# An antibody against Binder of sperm protein homolog 1

A phenylalanine stands on a loop of Binder of sperm protein homolog 1, just after a glutamate and a valine. Our starting antibody Fv gathers both chains around it.

Target: MAQPLDFLLVSICLFHSLFSFQVEDYYAPTIESLIRNPETEDGACVFPFLYRSEIFYDCVNFNLKHKWCSLNKTYQGYWKYCALSDYAPCAFPFWYRHMIYWDCTEDGEVFGKKWCSLTPNYNKDQVWKYCIE

Starting design: VH: DVQLQESGPSLVKPSQTLSLTCSVTGDSITSDYWSWIRKFPGNRLEYMGYVSYDGDTAYNPSLKSRISITRDTSKNQYYLDLNSVTTEDTATYYCANGGFEYWGQGTLVTVSA VL: DIVLTQSPATLSVTPGNSVSLSCRASQSIKEALHWYQQKSHESPRLLIKYATELLSGIPSRFSGSGSGTDFTLSINSVETEDFGMYFCQQVSPFSVTFGGGTKLEIK

Folding the sequences together gives this model.
């Protein structure tokens, strides 16, 4: 980079806007931030993805009307709204306790609602979702 | 409809095994989950575990080394055994179905020398 | 392990006023959150299942909301029979836990 660094551009402007969005604290999109952090048009959801030291295995909502996903395994400001096809699918077959499941199950859900694992190994990862219906 | 009733001793000595029975009428225990829950003095509830419709069990990890839940389908009963009890196990013990719409009346068990 | 934190621990209210009881989960549990009432010397009574589904026979002044980690039980125009303990419960395929409870008492 230029010696004196285009520090001109960089010195004070940089602390206000230039690199903050690329570096450490990429924020989730919000209604207020959509102008500054627009949805990325191309790309596919990446699961799992890391956002602010937390791992997510499906589309999430942080104060938006619709759920969104990261397009990178470490969220770097590239995101999209989830359509139905973007949500993480059930991971069939999956291991729960001592059984292998090839479909949604109510096992272990004492209220009887059907669920599935989002990874092949529920015993390890413990991430899940309710099945439709 | 479905009724559950706990039975067993109201006083158990430390280091002994606490054994309770839940008698179920109005439904078969092969048709649901069947749980044990306890309420400590001070109104704290603790889920202890279940036996499922196919006989599988699941236990609260904090109790896993001491708890056993079994059933007898011919008597339509299921059972709680809690080993090596201490005074901290003094509580009201409840049985309940899956969905938790039906509960027993609860039985107070005091652990005291 | 999923921890449920209920607040406040005690809530004093004059009958006729409305209240909200909070339950917060240590990690997302989707809508797998259930609400119970327990009056003195009675067994717990299920009020709401899956965060928002009011059970048949429960007065419509009770309602539930929330998803993920933050859940609320609301009682519109509290009546004298509503005083007692309220518990939230999470049910996931791997565990079942209860919150510490909120005591609803007359002011």
């Amino acid at each position: 980079m230029a010696q004196p660094l285009d520090f001109l551009l960089v010195s004070i402007c940089l602390f206000h806007s230039l690199f903050s969005f690329q570096v450490e604290d990429y924020y989730a999109p919000t209604i207020e931030s959509l102008i500054r952090n627009p949805e990325t048009e191309d790309g596919a959801c990446v699961f799992p993805f890391l956002y602010r030291s937390e791992i997510f295995y499906d589309c999430v909502n942080f104060n938006l009307k619709h759920k969104w996903c990261s397009l990178n395994k470490t969220y770097q400001g590239y995101w999209k709204y989830c359509a139905l096809s973007d949500y993480a699918p059930c991971a069939f077959p999956f291991w729960y306790r001592h059984m292998i499941y090839w479909d949604c199950t109510e096992d272990g859900e004492v209220f009887g609602k059907k669920w599935c694992s989002l990874t092949p190994n529920y015993n390890k990862d413990q991430v899940w979702k309710y099945c439709i219906e | 409809d479905v009724q559950l009733q706990e039975s067993g001793p109201s006083l158990v000595k430390p280091s002994q095994t606490l054994s309770l029975t839940c008698s179920v009428t109005g439904d078969s225990i092969t048709s649901d989950y069947w749980s044990w829950i306890r309420k400590f003095p001070g109104n704290r509830l603790e889920y202890m575990g279940y036996v499922s419709y196919d006989g599988d069990t699941a236990y609260n990890p904090s109790l896993k080394s001491r708890i056993s839940i079994t059933r007898d389908t011919s008597k339509n009963q299921y059972y709680l055994d809690l080993n090596s009890v201490t005074t901290e196990d003094t509580a009201t013990y409840y049985c309940a179905n899956g969905g938790f719409e039906y509960w027993g009346q609860g039985t107070l068990v005091t652990v005291s020398a | 392990d999923i921890v449920l934190t209920q607040s406040p621990a005690t809530l004093s209210v004059t009958p006729g006023n409305s209240v909200s009881l909070s339950c917060r989960a240590s990690q997302s549990i989707k809508e797998a959150l259930h609400w119970y009432q327990q009056k003195s010397h009675e067994s717990p009574r299920l009020l709401i299942k899956y965060a928002t589904e009011l059970l048949s026979g429960i007065p419509s002044r009770f309602s539930g909301s929330g998803s993920g980690t933050d859940f609320t039980l609301s009682i519109n125009s509290v009546e004298t029979e509503d005083f007692g303990m309220y518990f939230c419960q999470q049910v996931s395929p791997f565990s079942v836990t209860f919150g510490g409870g909120t005591k609803l008492e007359i002011k």

Structures and effects on binding are all computed, and none has been tested experimentally. Numbering is sequential along each chain. H: and L: mark the antibody's heavy and light chains, and unprefixed residues belong to the target. Each mutant is built on and compared with the working design, the best so far.

## The aromatic patch and the V110–F111 loop

What does L:P93A do? The proline nestles among Y96, W115, Y122 and W128, its backbone hydrogen-bonding to Y96.

Prediction: a large loss, with no reliable pose. Alanine probably underfills this aromatic patch and loosens CDR-L3.

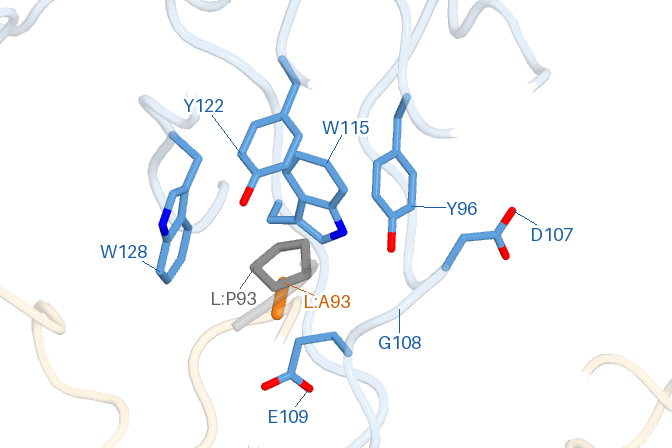
L:P93A is shown near Y96, W115, Y122 and W128, with the old side chain gray, the new one orange and target residues blue. These views use one predicted model apiece and draw its polar contacts as dashes; the text goes by what most predictions agree on, which may be fewer bonds.

How does H:Y33N/H:Y50S fare? Both tyrosines touch V110, and H:Y33 also contacts G108 and hydrogen-bonds to the E106 and G108 backbones.

Prediction: the modelled interface deteriorates sharply, leaving placement uncertain. Short polar side chains likely leave V110 uncovered.

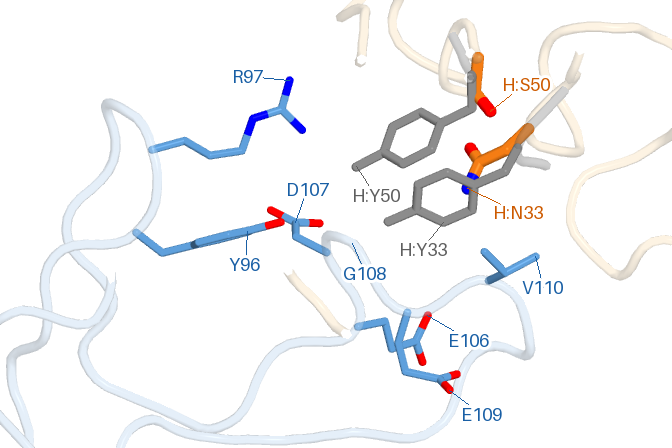
H:Y33N/H:Y50S appears beside target residues E106 through V110.

What about L:K30D/L:E31D? The lysine rests against W128, while the glutamate touches Y130 and forms a salt bridge with K113.

Prediction: essentially no change, and the working design stays. L:D30 pairs with K67, while L:D31 loses K113 and only grazes Y130. One salt bridge may offset the other.

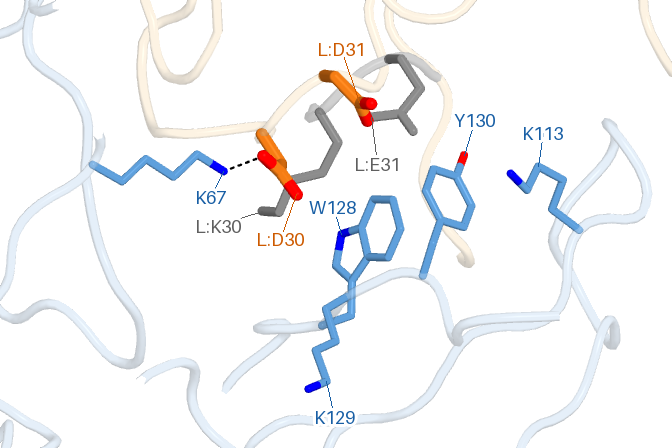
L:K30D/L:E31D is drawn with K67, K113, W128 and Y130.

What happens with L:V91I/L:P93R? The valine touches V110 and F111, and the proline occupies the aromatic patch.

Prediction: a large loss, without a dependable pose. Losing proline could explain it, though isoleucine may contribute.

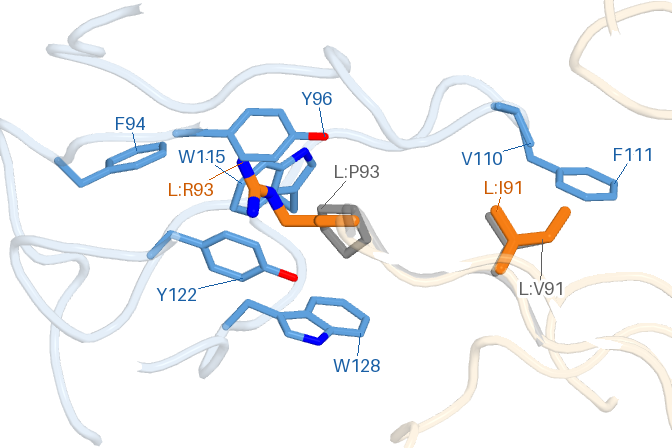
L:V91I/L:P93R is laid onto the earlier design's pose, near Y96, V110, F111 and W128.

How does H:Y33F/H:G99D compare? The tyrosine hydrogen-bonds to E106 and G108, and the glycine pairs backbone to backbone with V110.

Prediction: the modelled interface deteriorates badly and docking becomes uncertain. Phenylalanine lacks the hydroxyl, and aspartate puts charge beside a nonpolar residue; either could be responsible.

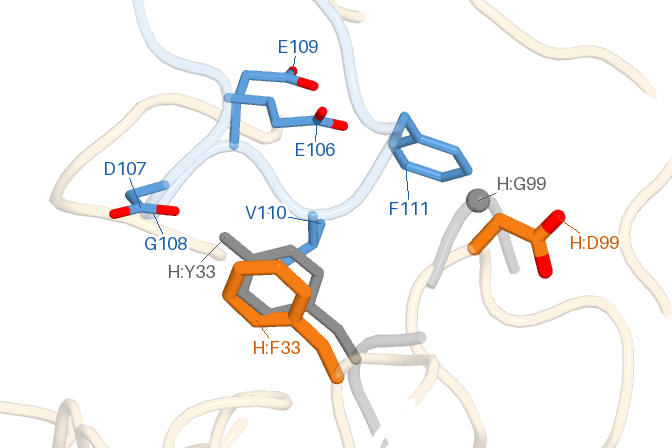
H:Y33F/H:G99D is shown alongside E106, G108 and V110.

What follows from L:H34M/L:Y50V? Both original rings touch F111, and the tyrosine also contacts K113 and Y130 and hydrogen-bonds to E109.

Prediction: a large loss, with no convincing arrangement. Removing both rings plausibly dismantles the pocket around F111.

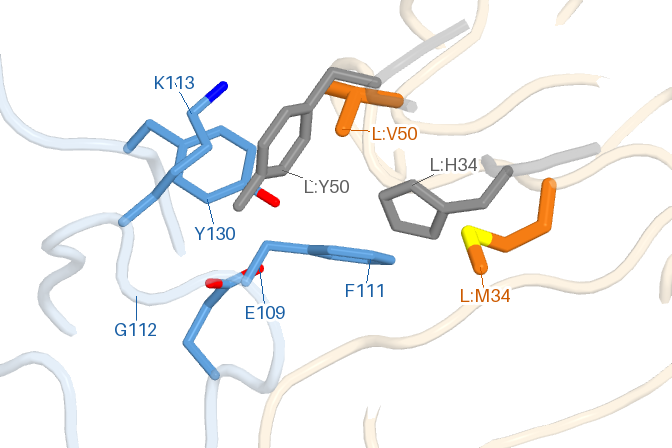
L:H34M/L:Y50V appears with E109, F111, K113 and Y130.

And H:Y50F/H:G98L? The tyrosine leans on V110, which the glycine only brushes.

Prediction: the modelled interface deteriorates severely, and no clear pose emerges. Leucine may crowd CDR-H3, but the missing hydroxyl could matter too.

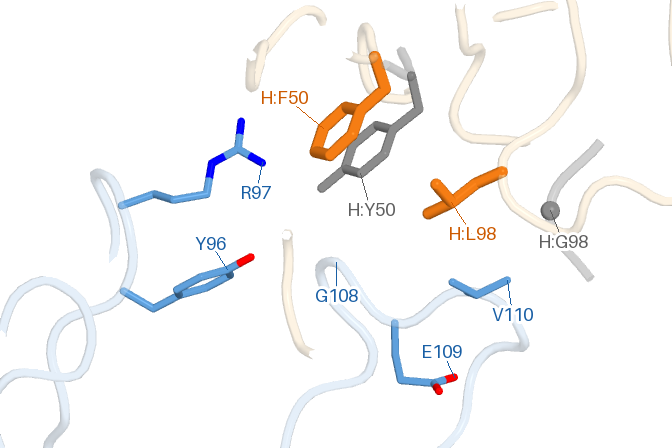
H:Y50F/H:G98L is drawn near Y96, R97 and V110.

What does H:G98S do alone, at that same glancing contact with V110?

Prediction: another large loss without a trustworthy pose. So faint a contact cannot explain it; the loop may need glycine's tiny size or backbone freedom.

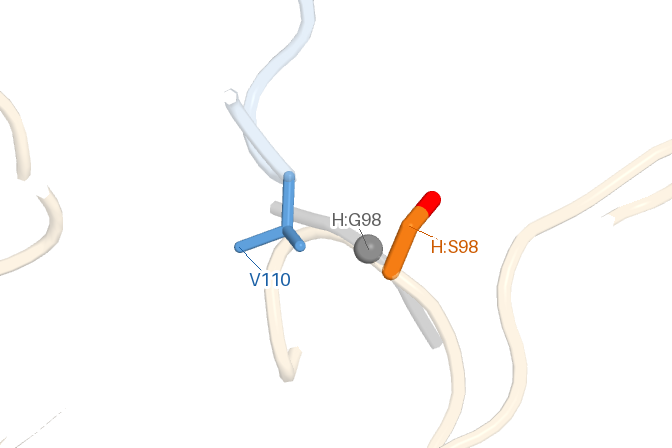
H:G98S is shown beside V110.

How does H:Y50H/L:V91I perform? Both original residues touch V110, and the valine also reaches F111.

Prediction: a loss, with placement unresolved. Histidine may cover V110 less well, or isoleucine may crowd the loop.

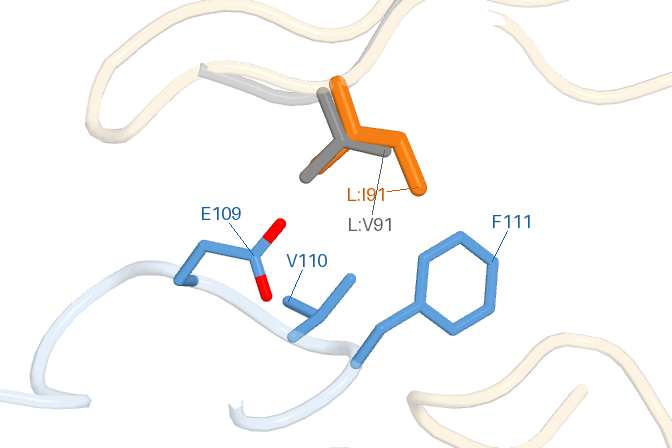
The L:V91I mutation appears with E109, V110 and F111.

What about L:Y50W? This tyrosine lies against F111, K113 and Y130 and hydrogen-bonds to E109.

Prediction: the modelled interface deteriorates, lacking a reliable pose. Tryptophan is aromatic too, so tyrosine's particular shape or hydroxyl seems to matter.

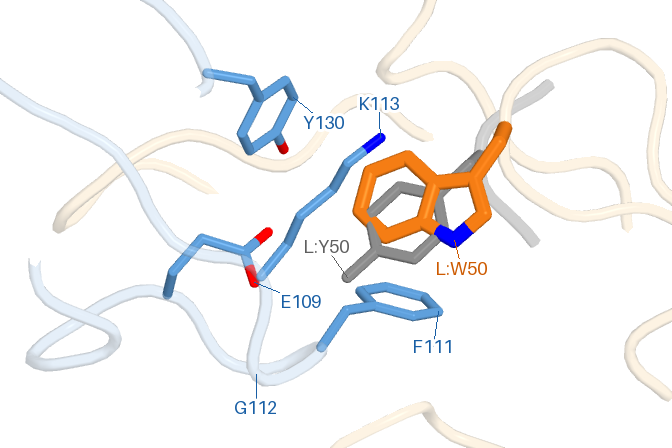
L:Y50W is drawn among E109, F111, K113 and Y130.

What comes of H:G99D/H:F100Y? The glycine hydrogen-bonds to the V110 backbone, and the phenylalanine covers V110 and F111.

Prediction: a large loss, and the antibody finds no settled position. Both mutations bring polar groups to a greasy contact, which may be costly.

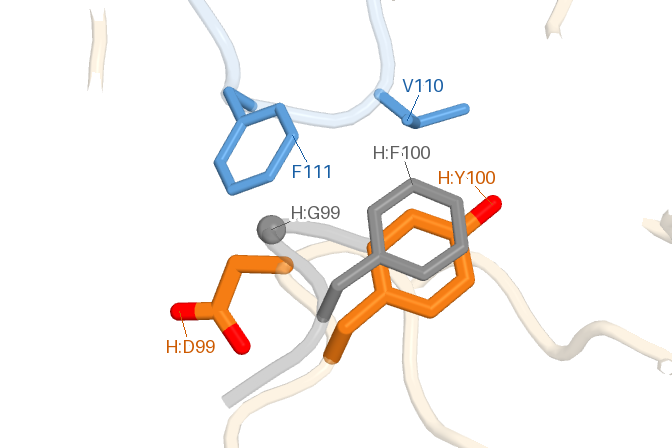
H:G99D/H:F100Y is shown facing V110 and F111.

How does L:H34Y/L:V91R turn out? Both original residues border F111, and the valine also meets V110.

Prediction: the modelled interface deteriorates steeply, with no credible docking. Two larger side chains, one charged, probably overfill the pocket.

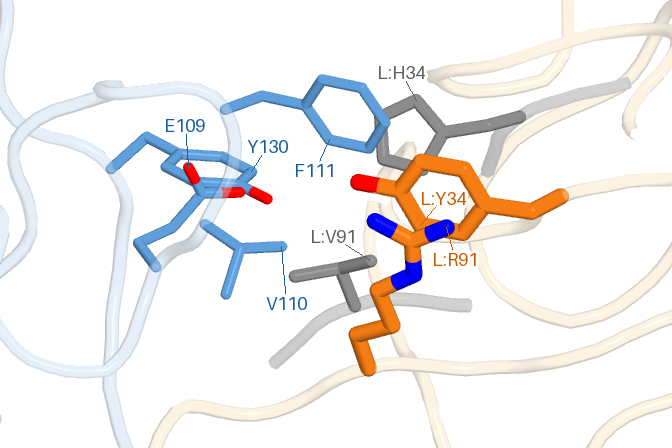
L:H34Y/L:V91R appears around V110, F111 and Y130.

## The rim around W128

What does L:S92K/L:F94R change? The serine touches W128. The phenylalanine contacts Y122 and Q126, its backbone hydrogen-bonding to Y122.

Prediction: a gain, making this the working design. L:K92 keeps W128 and hydrogen-bonds to Q126. L:R94 lies along Y96 and R97 and pairs with the G108 backbone. Elsewhere, L:K30 gains a salt bridge to D58, while H:T57 loses its bond to R97. The new contacts apparently outweigh the like charges of L:R94 and R97, though neither mutation is tested alone.

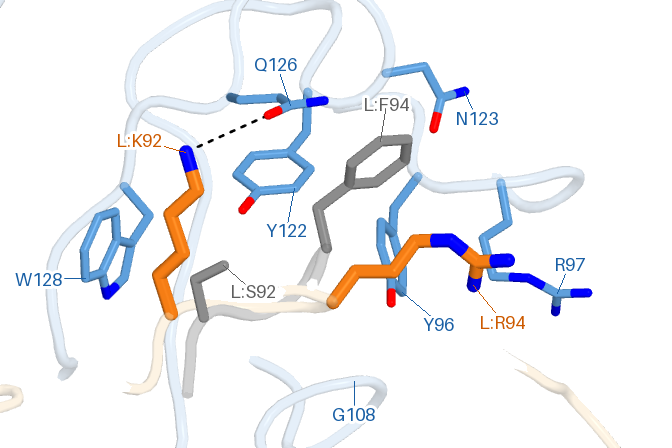
L:S92K/L:F94R is drawn with Y96, R97, G108, Q126 and W128.

What about L:S28Y, at a serine that only skims W128?

Prediction: a large gain, and the mutation is carried forward. The tyrosine settles against F56, V60 and F62, hydrogen-bonds to the N61 backbone, and uses its own backbone to bond with E54. Framework L:S67 also bonds to N61. Covering this extra hydrophobic patch likely outweighs losing the L:K30–D58 bridge and the L:Y50–E109 bond.

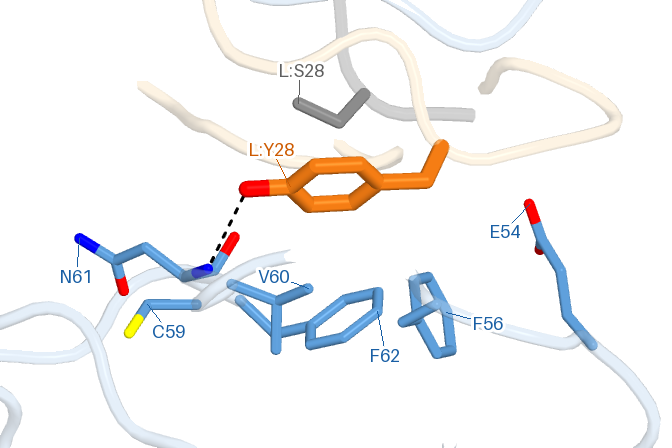
L:S28Y is shown with E54, F56, V60, N61 and F62.

How does L:K30Q/L:V91A fare? The lysine now touches W128 and K129 and bonds to the W128 backbone. The valine contacts V110 and F111, its backbone bonding to Y130.

Prediction: the modelled interface improves, and both mutations join the working design. L:Q30 retains the W128 contacts, while L:A91 keeps only F111. The L:E31–K113 salt bridge and L:Y50–E109 bond return, though some framework contacts with N61 go. Alanine may let the loop seat better, or glutamine may ease repulsion near K129.

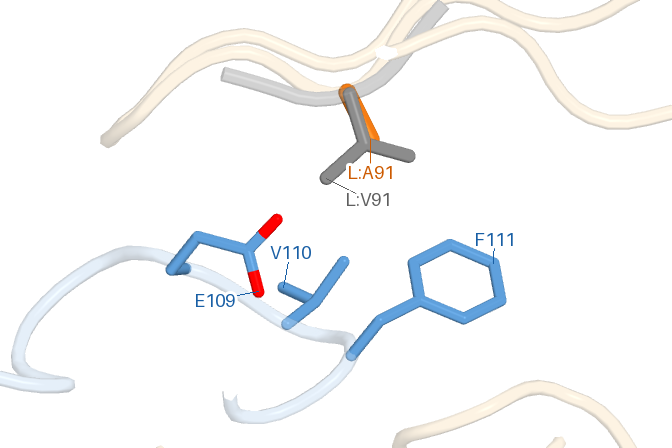
The L:V91A mutation appears beside E109, V110 and F111.

## The two sides of the V110–F111 loop

What happens with H:Y33T? The tyrosine now lies along G108, E109 and V110, still bonding to the E106 and G108 backbones.

Prediction: a loss. Threonine makes no lasting target contact, while H:Y50 loses V110 and H:F100 loses F111. Tyrosine's reach appears to help seat the whole loop.

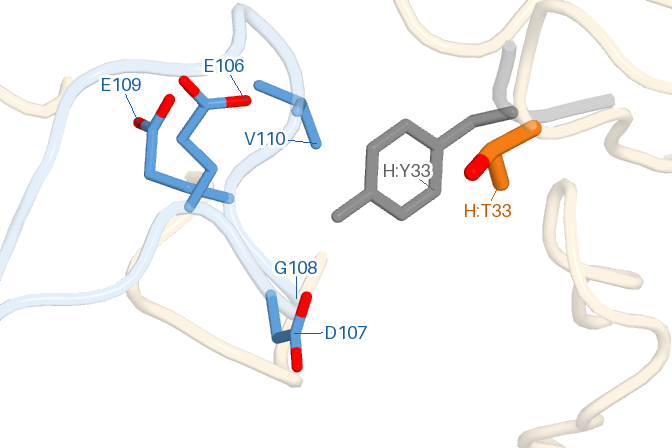
H:Y33T is drawn opposite E106, G108, E109 and V110.

What does L:Q89I do, replacing a glutamine that touches F111?

Prediction: about the same, so glutamine stays. Isoleucine holds no consistent target contact and L:K49 loses F111, but L:Y36 and L:Y50 make new contacts with that residue, perhaps compensating.

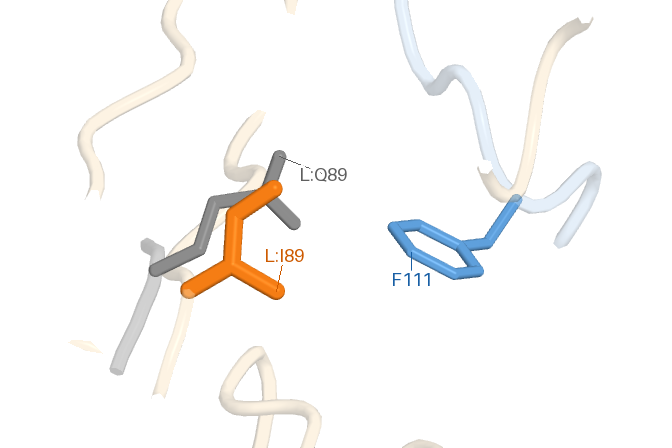
L:Q89I is shown next to F111.

## What this target wants

The best design carries L:S28Y/L:K30Q/L:V91A/L:S92K/L:F94R. It has a confidently modelled interface and a large predicted gain over the start.

Final design: VH: DVQLQESGPSLVKPSQTLSLTCSVTGDSITSDYWSWIRKFPGNRLEYMGYVSYDGDTAYNPSLKSRISITRDTSKNQYYLDLNSVTTEDTATYYCANGGFEYWGQGTLVTVSA VL: DIVLTQSPATLSVTPGNSVSLSCRASQYIQEALHWYQQKSHESPRLLIKYATELLSGIPSRFSGSGSGTDFTLSINSVETEDFGMYFCQQAKPRSVTFGGGTKLEIK

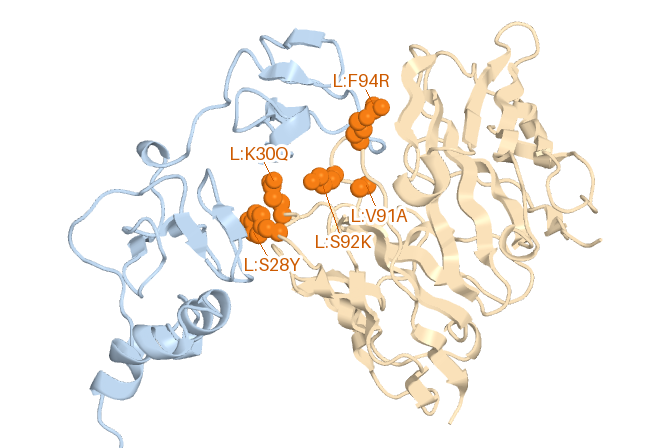
The whole final complex shows the target in pale blue and the binder in pale orange, with changed side chains as orange spheres.

The predictions favor a close-fitting enclosure for V110 and F111. Keep tyrosine at H:33 to reach the loop's backbone, tyrosine at L:50 between E109 and F111, and glycine at H:98. H:Y50, H:G99, H:F100 and L:H34 also look worth keeping, though they were only changed in pairs. Alanine at L:91 suits the model when combined with L:Q30, whereas every mutant enlarging that position brings a predicted loss.

Around this core, the predictions favor proline at L:93 against W115, Y122 and W128, and tyrosine at L:28 over F56, V60 and F62. Long, basic L:K92 and L:R94 together reach Q126, Y96 and G108. L:30, L:31 and L:89 appear more tolerant. Avoid stripping rings from the core, or adding bulk or charge tight against V110 and F111.